# Fitting a helical minibinder to a PAS domain

How can a helical protein cover a surface that is partly oily and partly polar? On this target, a PAS domain S-box protein from *Shouchella clausii*, the site consists mostly of β-strands, where hydrophobic side chains lie among charged groups and backbone atoms. A binder must bury the former without depriving the latter of hydrogen-bonding partners.

Target sequence: MYRIDLHGNIVDLNDKFMQVTGYKQEDALGKSILTYVQPDDHERLRWKLEQVKLTRRAHQCNQVRINHRYGDRVIVNCASVPIIIDNELVGITGYATNITKY

Starting binder, 92 residues: PSEFQKKLEEIKKELESLIKRLENGDDPFEIQEDFGDLMVKNSTLYSYYTIKMPDEHPLTEEELKQFFEVFEMHLDFFSELNKKVEEEEKKN

Backbone model:
Amino acid sequence: MYRIDLHGNIVDLNDKFMQVTGYKQEDALGKSILTYVQPDDHERLRWKLEQVKLTRRAHQCNQVRINHRYGDRVIVNCASVPIIIDNELVGITGYATNITKY
Amino acid sequence: PSEFQKKLEEIKKELESLIKRLENGDDPFEIQEDFGDLMVKNSTLYSYYTIKMPDEHPLTEEELKQFFEVFEMHLDFFSELNKKVEEEEKKN
């Protein structure tokens, strides 16, 4: 699980992020989520994040390639989920499942 | 049980219902839509208590453990639902 602000910057993480990417929480806080995504997948993920903002609904981006700290091959399916408090979009939560073996 | 725990239990029951619908062979595209709404509800519950309420109602260690247990159930279901959606797309 990760949480980003509306600019795409990481504001919260749990241990799952470190298990998937190999990066420590303190290294990732404040950075763009795109830092951890391979460049070829940036535009596709950016588009999905914009769709979350415009529609206020969850949007899925499949087969996203991760920049792993040690260069390991890691591929995830990602759901970007709006956080709506008092009718206000305040951020986005990321659900990611490792699909590298599939 | 706290208000957080009551809302989390409701979310867990909704997820269990989606799991049963998928096991029963219900339409995975409809389930995917309903699961999207449930993910918003789950994310919003957690974020409300961690963004808006952390000083007034800090989540206990037990509440956090319970939330992440249910969150893992969401991740497992996400993986299974994606497989079923992909299988159904190939049939068409």

The binder's second and third helices face the site. Met39, Val40, Phe71, Leu75 and Phe78 rest on a patch that includes target Val81, Tyr95 and Thr97, while Glu33 and Asp37 pair with target Arg57, and Glu72 with target Lys16.

All structures and binding effects here are inferred by computation, not observed. Each design modifies the incumbent, the best binder so far, and is compared with it.

## 1. Asp37→Thr + Tyr46→Phe + Lys83→Arg

In this variant, the binder's predicted hold on the target is much weaker. In the incumbent, Asp37 pairs with target Arg57, Tyr46 lies against target Met1, and Lys83 grazes target Tyr102. The changes remove a charge and a hydroxyl and enlarge a basic side chain, but no reliable binding arrangement emerges to show which matters.

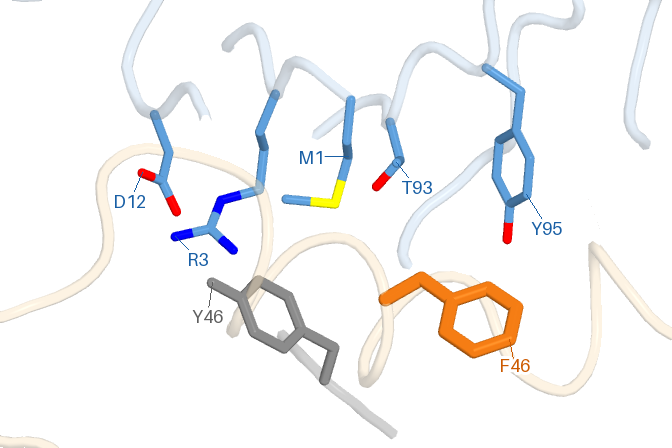
Tyr46→Phe, overlaid on the earlier pose near target Met1, Arg3 and Asp12, with the old side chain gray, the new one orange and target residues blue. Dashes in these pictures mark polar contacts in a single prediction; only those that persist from model to model count as bonds in the text.

## 2. Glu33→Asp + Tyr48→Asn + Phe71→Ile

This variant's computed binding falls far below the incumbent's. Asp33 trades the salt bridge to target Arg57 for a backbone hydrogen bond, Asn48 scarcely reaches target Ile85, and Ile71 keeps target Tyr95 but loses target Met1. Binder Met39 and Asn42 also lose hydrogen bonds to that tyrosine. Replacing two rings probably leaves the interface underfilled.

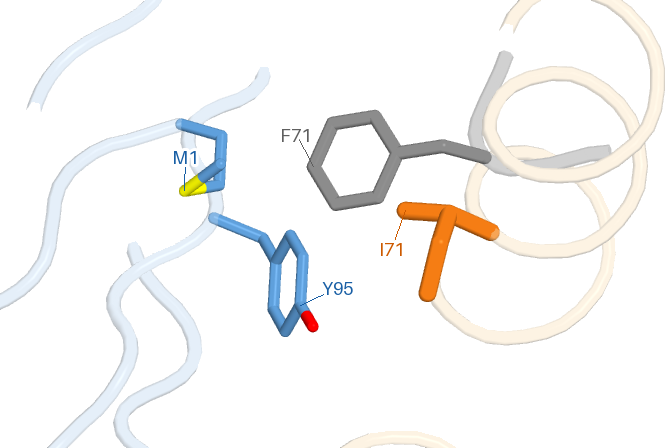
Phe71→Ile beside target Met1 and Tyr95.

## 3. Val40→Ala + Leu75→Phe

Carrying these changes, the binder is predicted to interact far more weakly than the incumbent. Ala40 retains target Pro82 but gives up target Val81. Phe75 keeps target Thr97 and contacts target Lys16 in place of Tyr95. Either loss of hydrophobic packing could contribute.

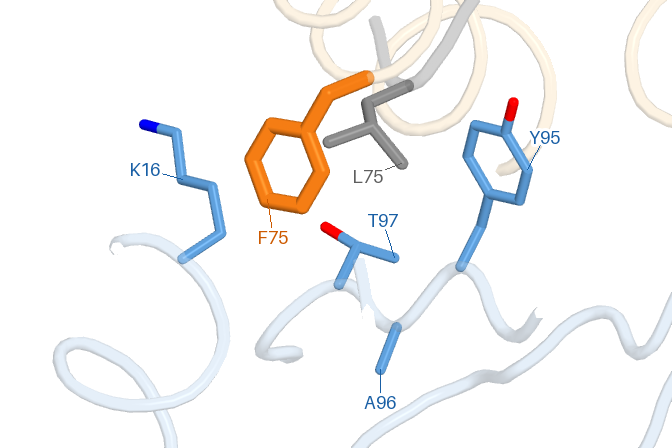
Leu75→Phe among target Lys16, Tyr95 and Thr97.

## 4. Ser79→Thr

The binder's modelled hold is essentially unchanged. Ser79 has no consistent partner, and threonine, one methyl group larger, only brushes target Thr97. Such a marginal contact apparently adds little, and serine stays.

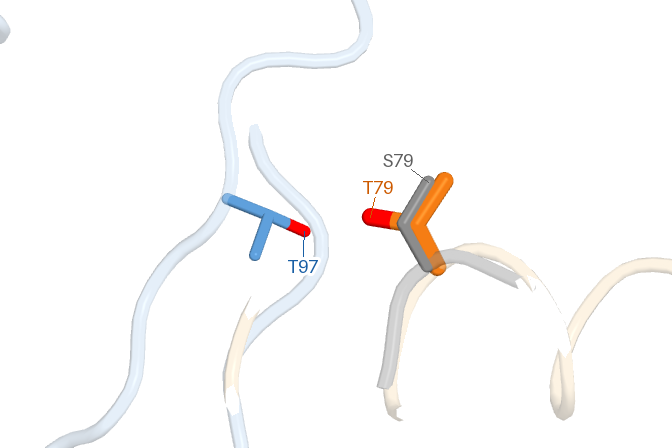
Ser79→Thr near target Thr97.

## 5. Glu33→Asp

Predicted binding parallels the incumbent's. Shortening the acid breaks its salt bridge to target Arg57, which seems dispensable while binder Asp37 supplies another. The change is not kept, but its neutrality points to positions 48 and 71 as likelier causes of the loss in design 2.

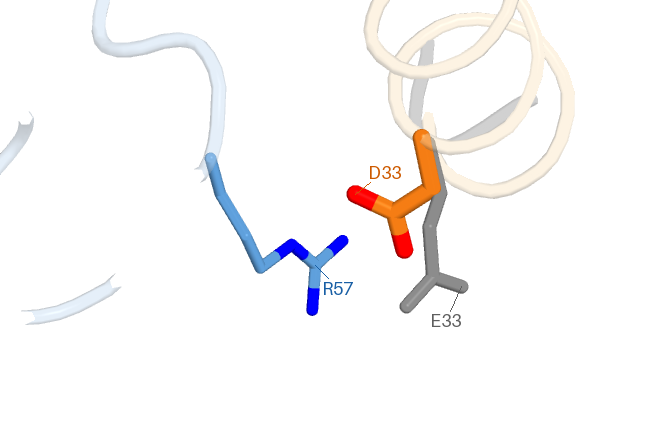
Glu33→Asp near target Arg57.

## 6. Val40→Leu + Phe71→Val + Glu72→Val

The expected interaction is much weaker than the incumbent's. The original residues contact target Val81 and Pro82, Met1 and Tyr95, and Lys16, respectively. Enlarging the first, shrinking the second and neutralizing the third leaves no dependable model of the complex, so their effects cannot be separated.

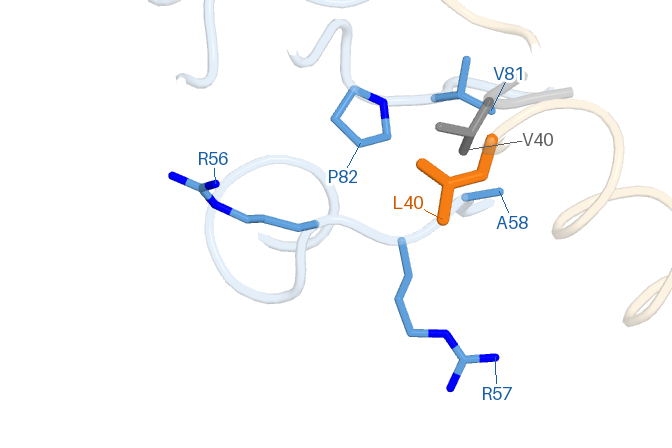
Val40→Leu near target Arg57, Val81 and Pro82.

## 7. Glu33→Ala + Phe78→Tyr

The binder's predicted hold is weaker. Tyr78 preserves most of phenylalanine's packing and adds a hydrogen bond to the backbone of target Ala79. However, Ala33 cannot pair with target Arg57, and binder Asp37 loses its bridge too. Leaving the arginine unpaired may outweigh the new bond, or tyrosine may simply fit poorly.

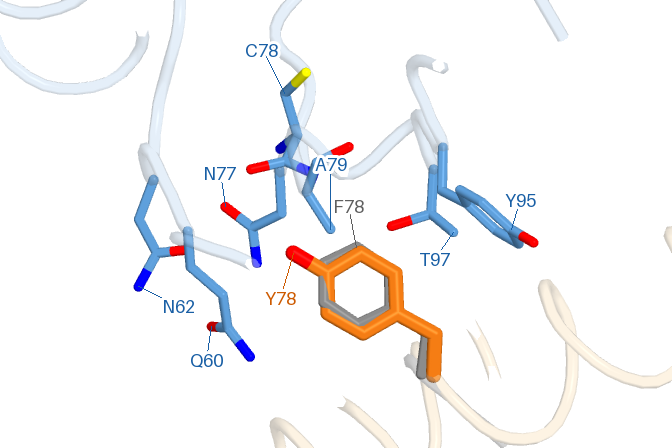
Phe78→Tyr among target Gln60, Asn77, Ala79 and Thr97.

## 8. Ile51→Leu

Computed binding is on a par with the incumbent's. Both isomers lean against target Arg3, suggesting that branching matters little here. Binder Glu33's salt bridge again disappears without evident cost. Isoleucine stays.

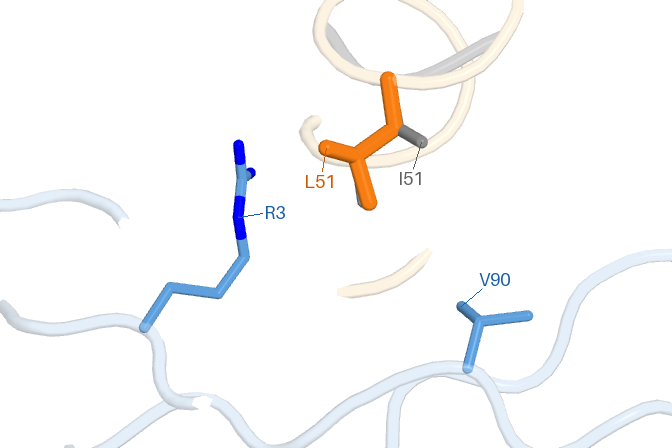
Ile51→Leu beside target Arg3 and Val90.

## 9. Lys83→Ser

With this change, the binder's predicted interaction is far weaker than the incumbent's. Lys83 makes only glancing contact with target Tyr102, yet the serine variant has no well-defined bound position. The contacts do not explain this. Design 1 also replaces this lysine, so its other changes need not be responsible for its decline.

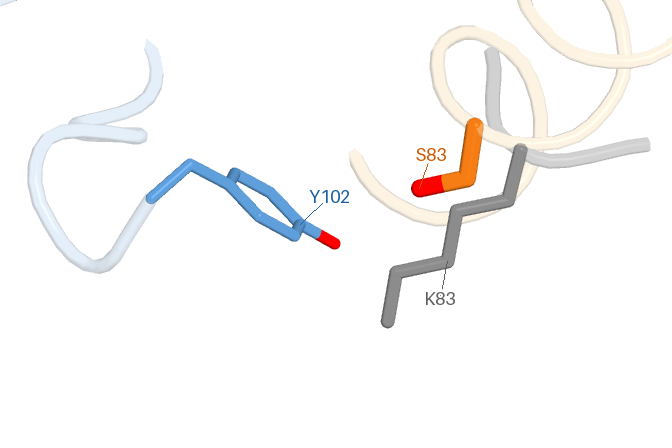
Lys83→Ser near target Tyr102.

## 10. Phe78→Met

In this variant, the binder's computed hold is stronger. Phenylalanine lies across target Gln60, Asn77, Cys78, Ala79 and Thr97. Methionine keeps only Gln60 of these but reaches target Tyr95, while binder Glu33's bridge lapses. A flexible, nonpolar chain may settle against the tyrosine more easily than a rigid ring, so a narrower footprint can be a better fit. This design becomes the incumbent.

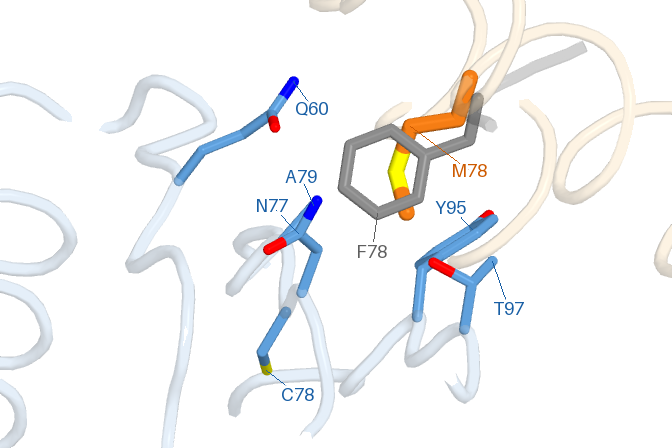
Phe78→Met among target Gln60, Ala79, Tyr95 and Thr97.

## 11. Met39→Leu

Predicted binding underperforms the new incumbent. Leucine preserves packing against target Val81 and Tyr95, and the backbone hydrogen bond with the latter, but loses target Ala79. Its shorter reach may be a handicap in this setting.

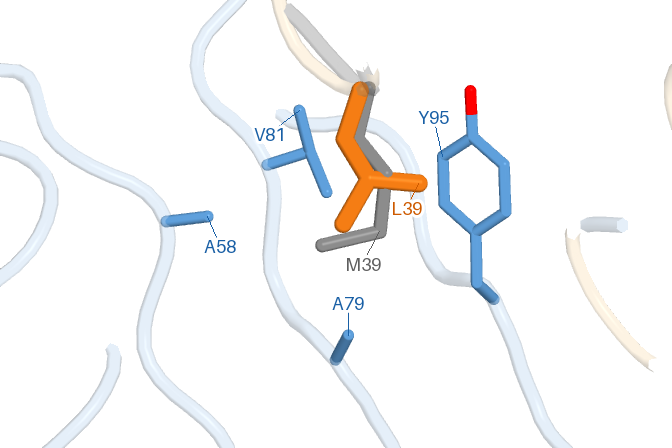
Met39→Leu beside target Ala79, Val81 and Tyr95.

## 12. Asp37→Met

The modelled interaction roughly matches the incumbent's. Met37 abandons the salt bridge to target Arg57 and finds no other partner, but binder Glu33 resumes its own bridge. The two acids appear able to stand in for each other. Aspartate stays.

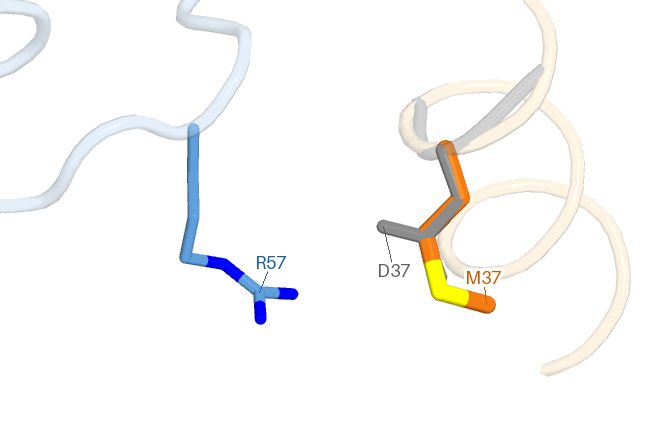
Asp37→Met near target Arg57.

## 13. Phe67→Tyr + Phe71→Tyr

The binder's hold is predicted to be stronger. Tyr71 keeps phenylalanine's packing against target Met1 and Tyr95 and adds hydrogen bonds to the backbone of target Met1 and Gly94. Position 67, previously without a partner, now just brushes target Tyr95. A hydroxyl that satisfies backbone groups is a plausible source of the gain, although neither change is tested alone. Both enter the incumbent.

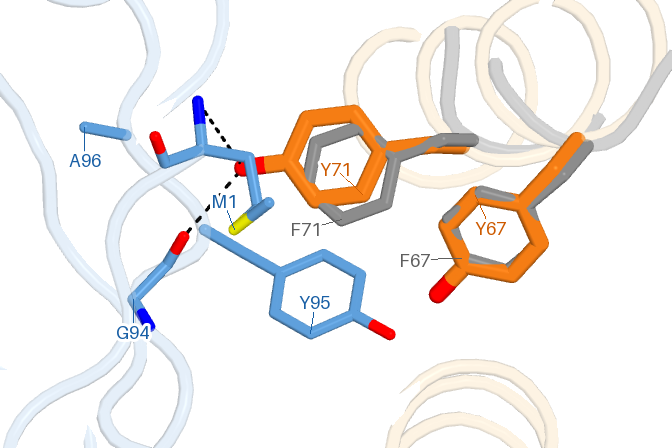
Phe67→Tyr + Phe71→Tyr near target Met1, Gly94 and Tyr95.

## 14. Asp37→Val + Ser47→Pro

Computed binding falls far short of the incumbent's. Asp37 normally pairs with target Arg57, while Ser47 hydrogen-bonds to target Arg3 and nestles against target Ile83. The variant cannot be placed reliably on the target. Since design 12 tolerates losing Asp37, suspicion falls on proline, which lacks the amide hydrogen needed within a helix.

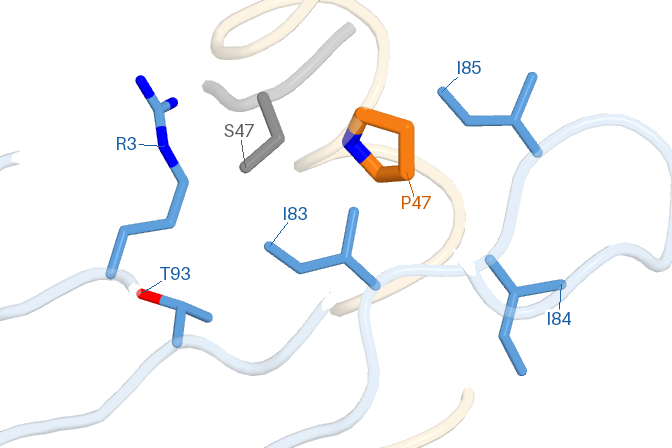
Ser47→Pro near target Arg3, Ile83 and Thr93.

## 15. Met39→Leu + Asp55→Lys + His57→Ala

The predicted interaction is comparable to the incumbent's. Leu39 again loses target Ala79, and this time its backbone hydrogen bond with target Tyr95, though binder Ser43 gains one. Binder loop positions 55 and 57 have no lasting target contacts before or after. Leucine's cost thus seems to depend on context. None of these changes is kept.

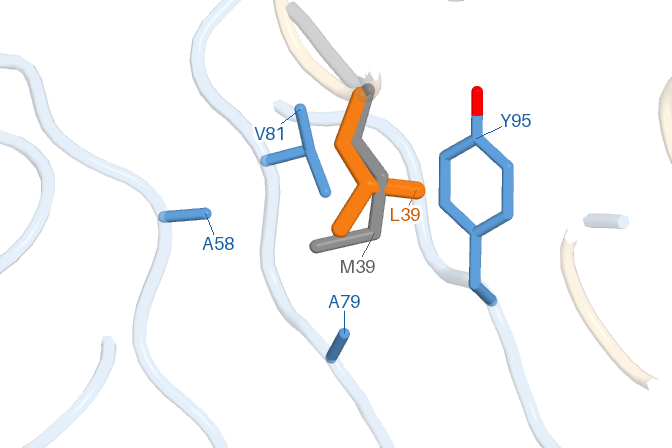
Met39→Leu near target Ala58, Ala79, Val81 and Tyr95.

## 16. Ile51→Ala + Tyr71→Trp

The binder's expected hold is much weaker. Ala51 largely withdraws from target Arg3. Trp71 spreads over target Met1, Thr93, Gly94 and Tyr95 but forfeits both of tyrosine's backbone hydrogen bonds, and binder Met78 leaves target Gln60. The larger ring apparently cannot compensate for what the two changes remove.

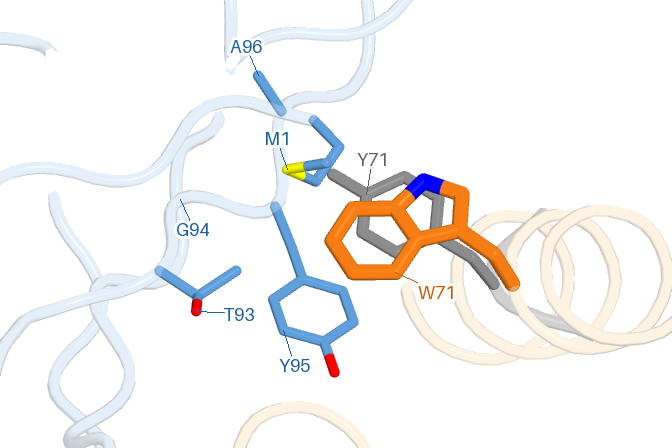
Tyr71→Trp among target Met1, Thr93, Gly94 and Tyr95.

## 17. Met39→Leu + Ser47→Gly + Glu72→Asp

This variant's predicted binding outperforms the incumbent's. Leu39 packs against target Val81 and Tyr95, again without Ala79 or the backbone bond. Gly47 gives up serine's hydrogen bond to target Arg3, and Asp72 preserves the bridge to target Lys16. Binder Ser43 switches its hydrogen bond from target Thr93 to Tyr95, and binder Ile51 gains target Ile83. Smaller side chains may let the helices settle differently, but no single change can be credited. All three are kept.

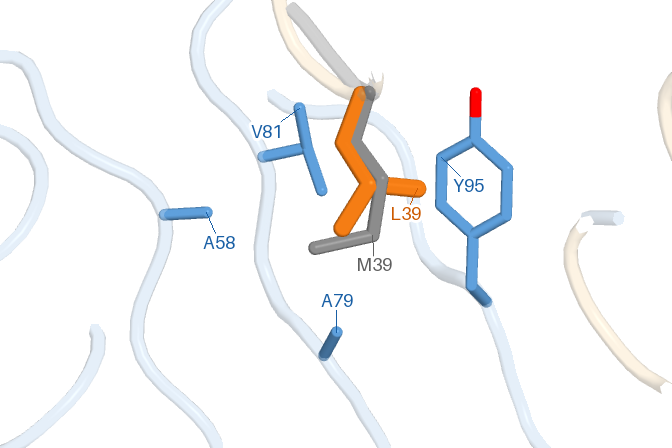
Met39→Leu against target Val81 and Tyr95.

## What this target wants

Design 17 is the best overall, with a confidently modelled interface and far stronger predicted binding than the start. It carries Met39→Leu + Ser47→Gly + Phe67→Tyr + Phe71→Tyr + Glu72→Asp + Phe78→Met.

Final binder: PSEFQKKLEEIKKELESLIKRLENGDDPFEIQEDFGDLLVKNSTLYGYYTIKMPDEHPLTEEELKQYFEVYDMHLDFMSELNKKVEEEEKKN

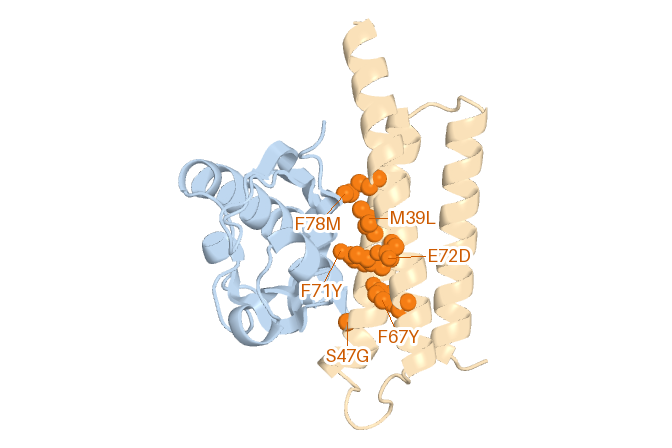
The final complex, with the target pale blue, the binder pale orange and side chains that differ from the start as orange spheres.

The predictions favor a binder that surrounds target Tyr95, with aliphatic side chains at 39 and 75, flexible methionine at 78, and hydrogen bonds from Asn42 and Ser43. Position 71 is best served by tyrosine, which combines packing with bonds to the target backbone. Val40 covers target Val81 and Pro82, Tyr48 covers target Ile85, and a branched hydrophobe at 51 lies along target Arg3. Around this core, the favored designs have an acid at 72 for target Lys16, at least one at 33 or 37 for target Arg57, and a small residue at 47.

The predictions discourage replacing Lys83, for reasons that remain unclear. Proline at 47, aliphatic residues or tryptophan at 71, and markedly smaller residues at 40, 48 or 51 also look best avoided, although each is tested only alongside other changes.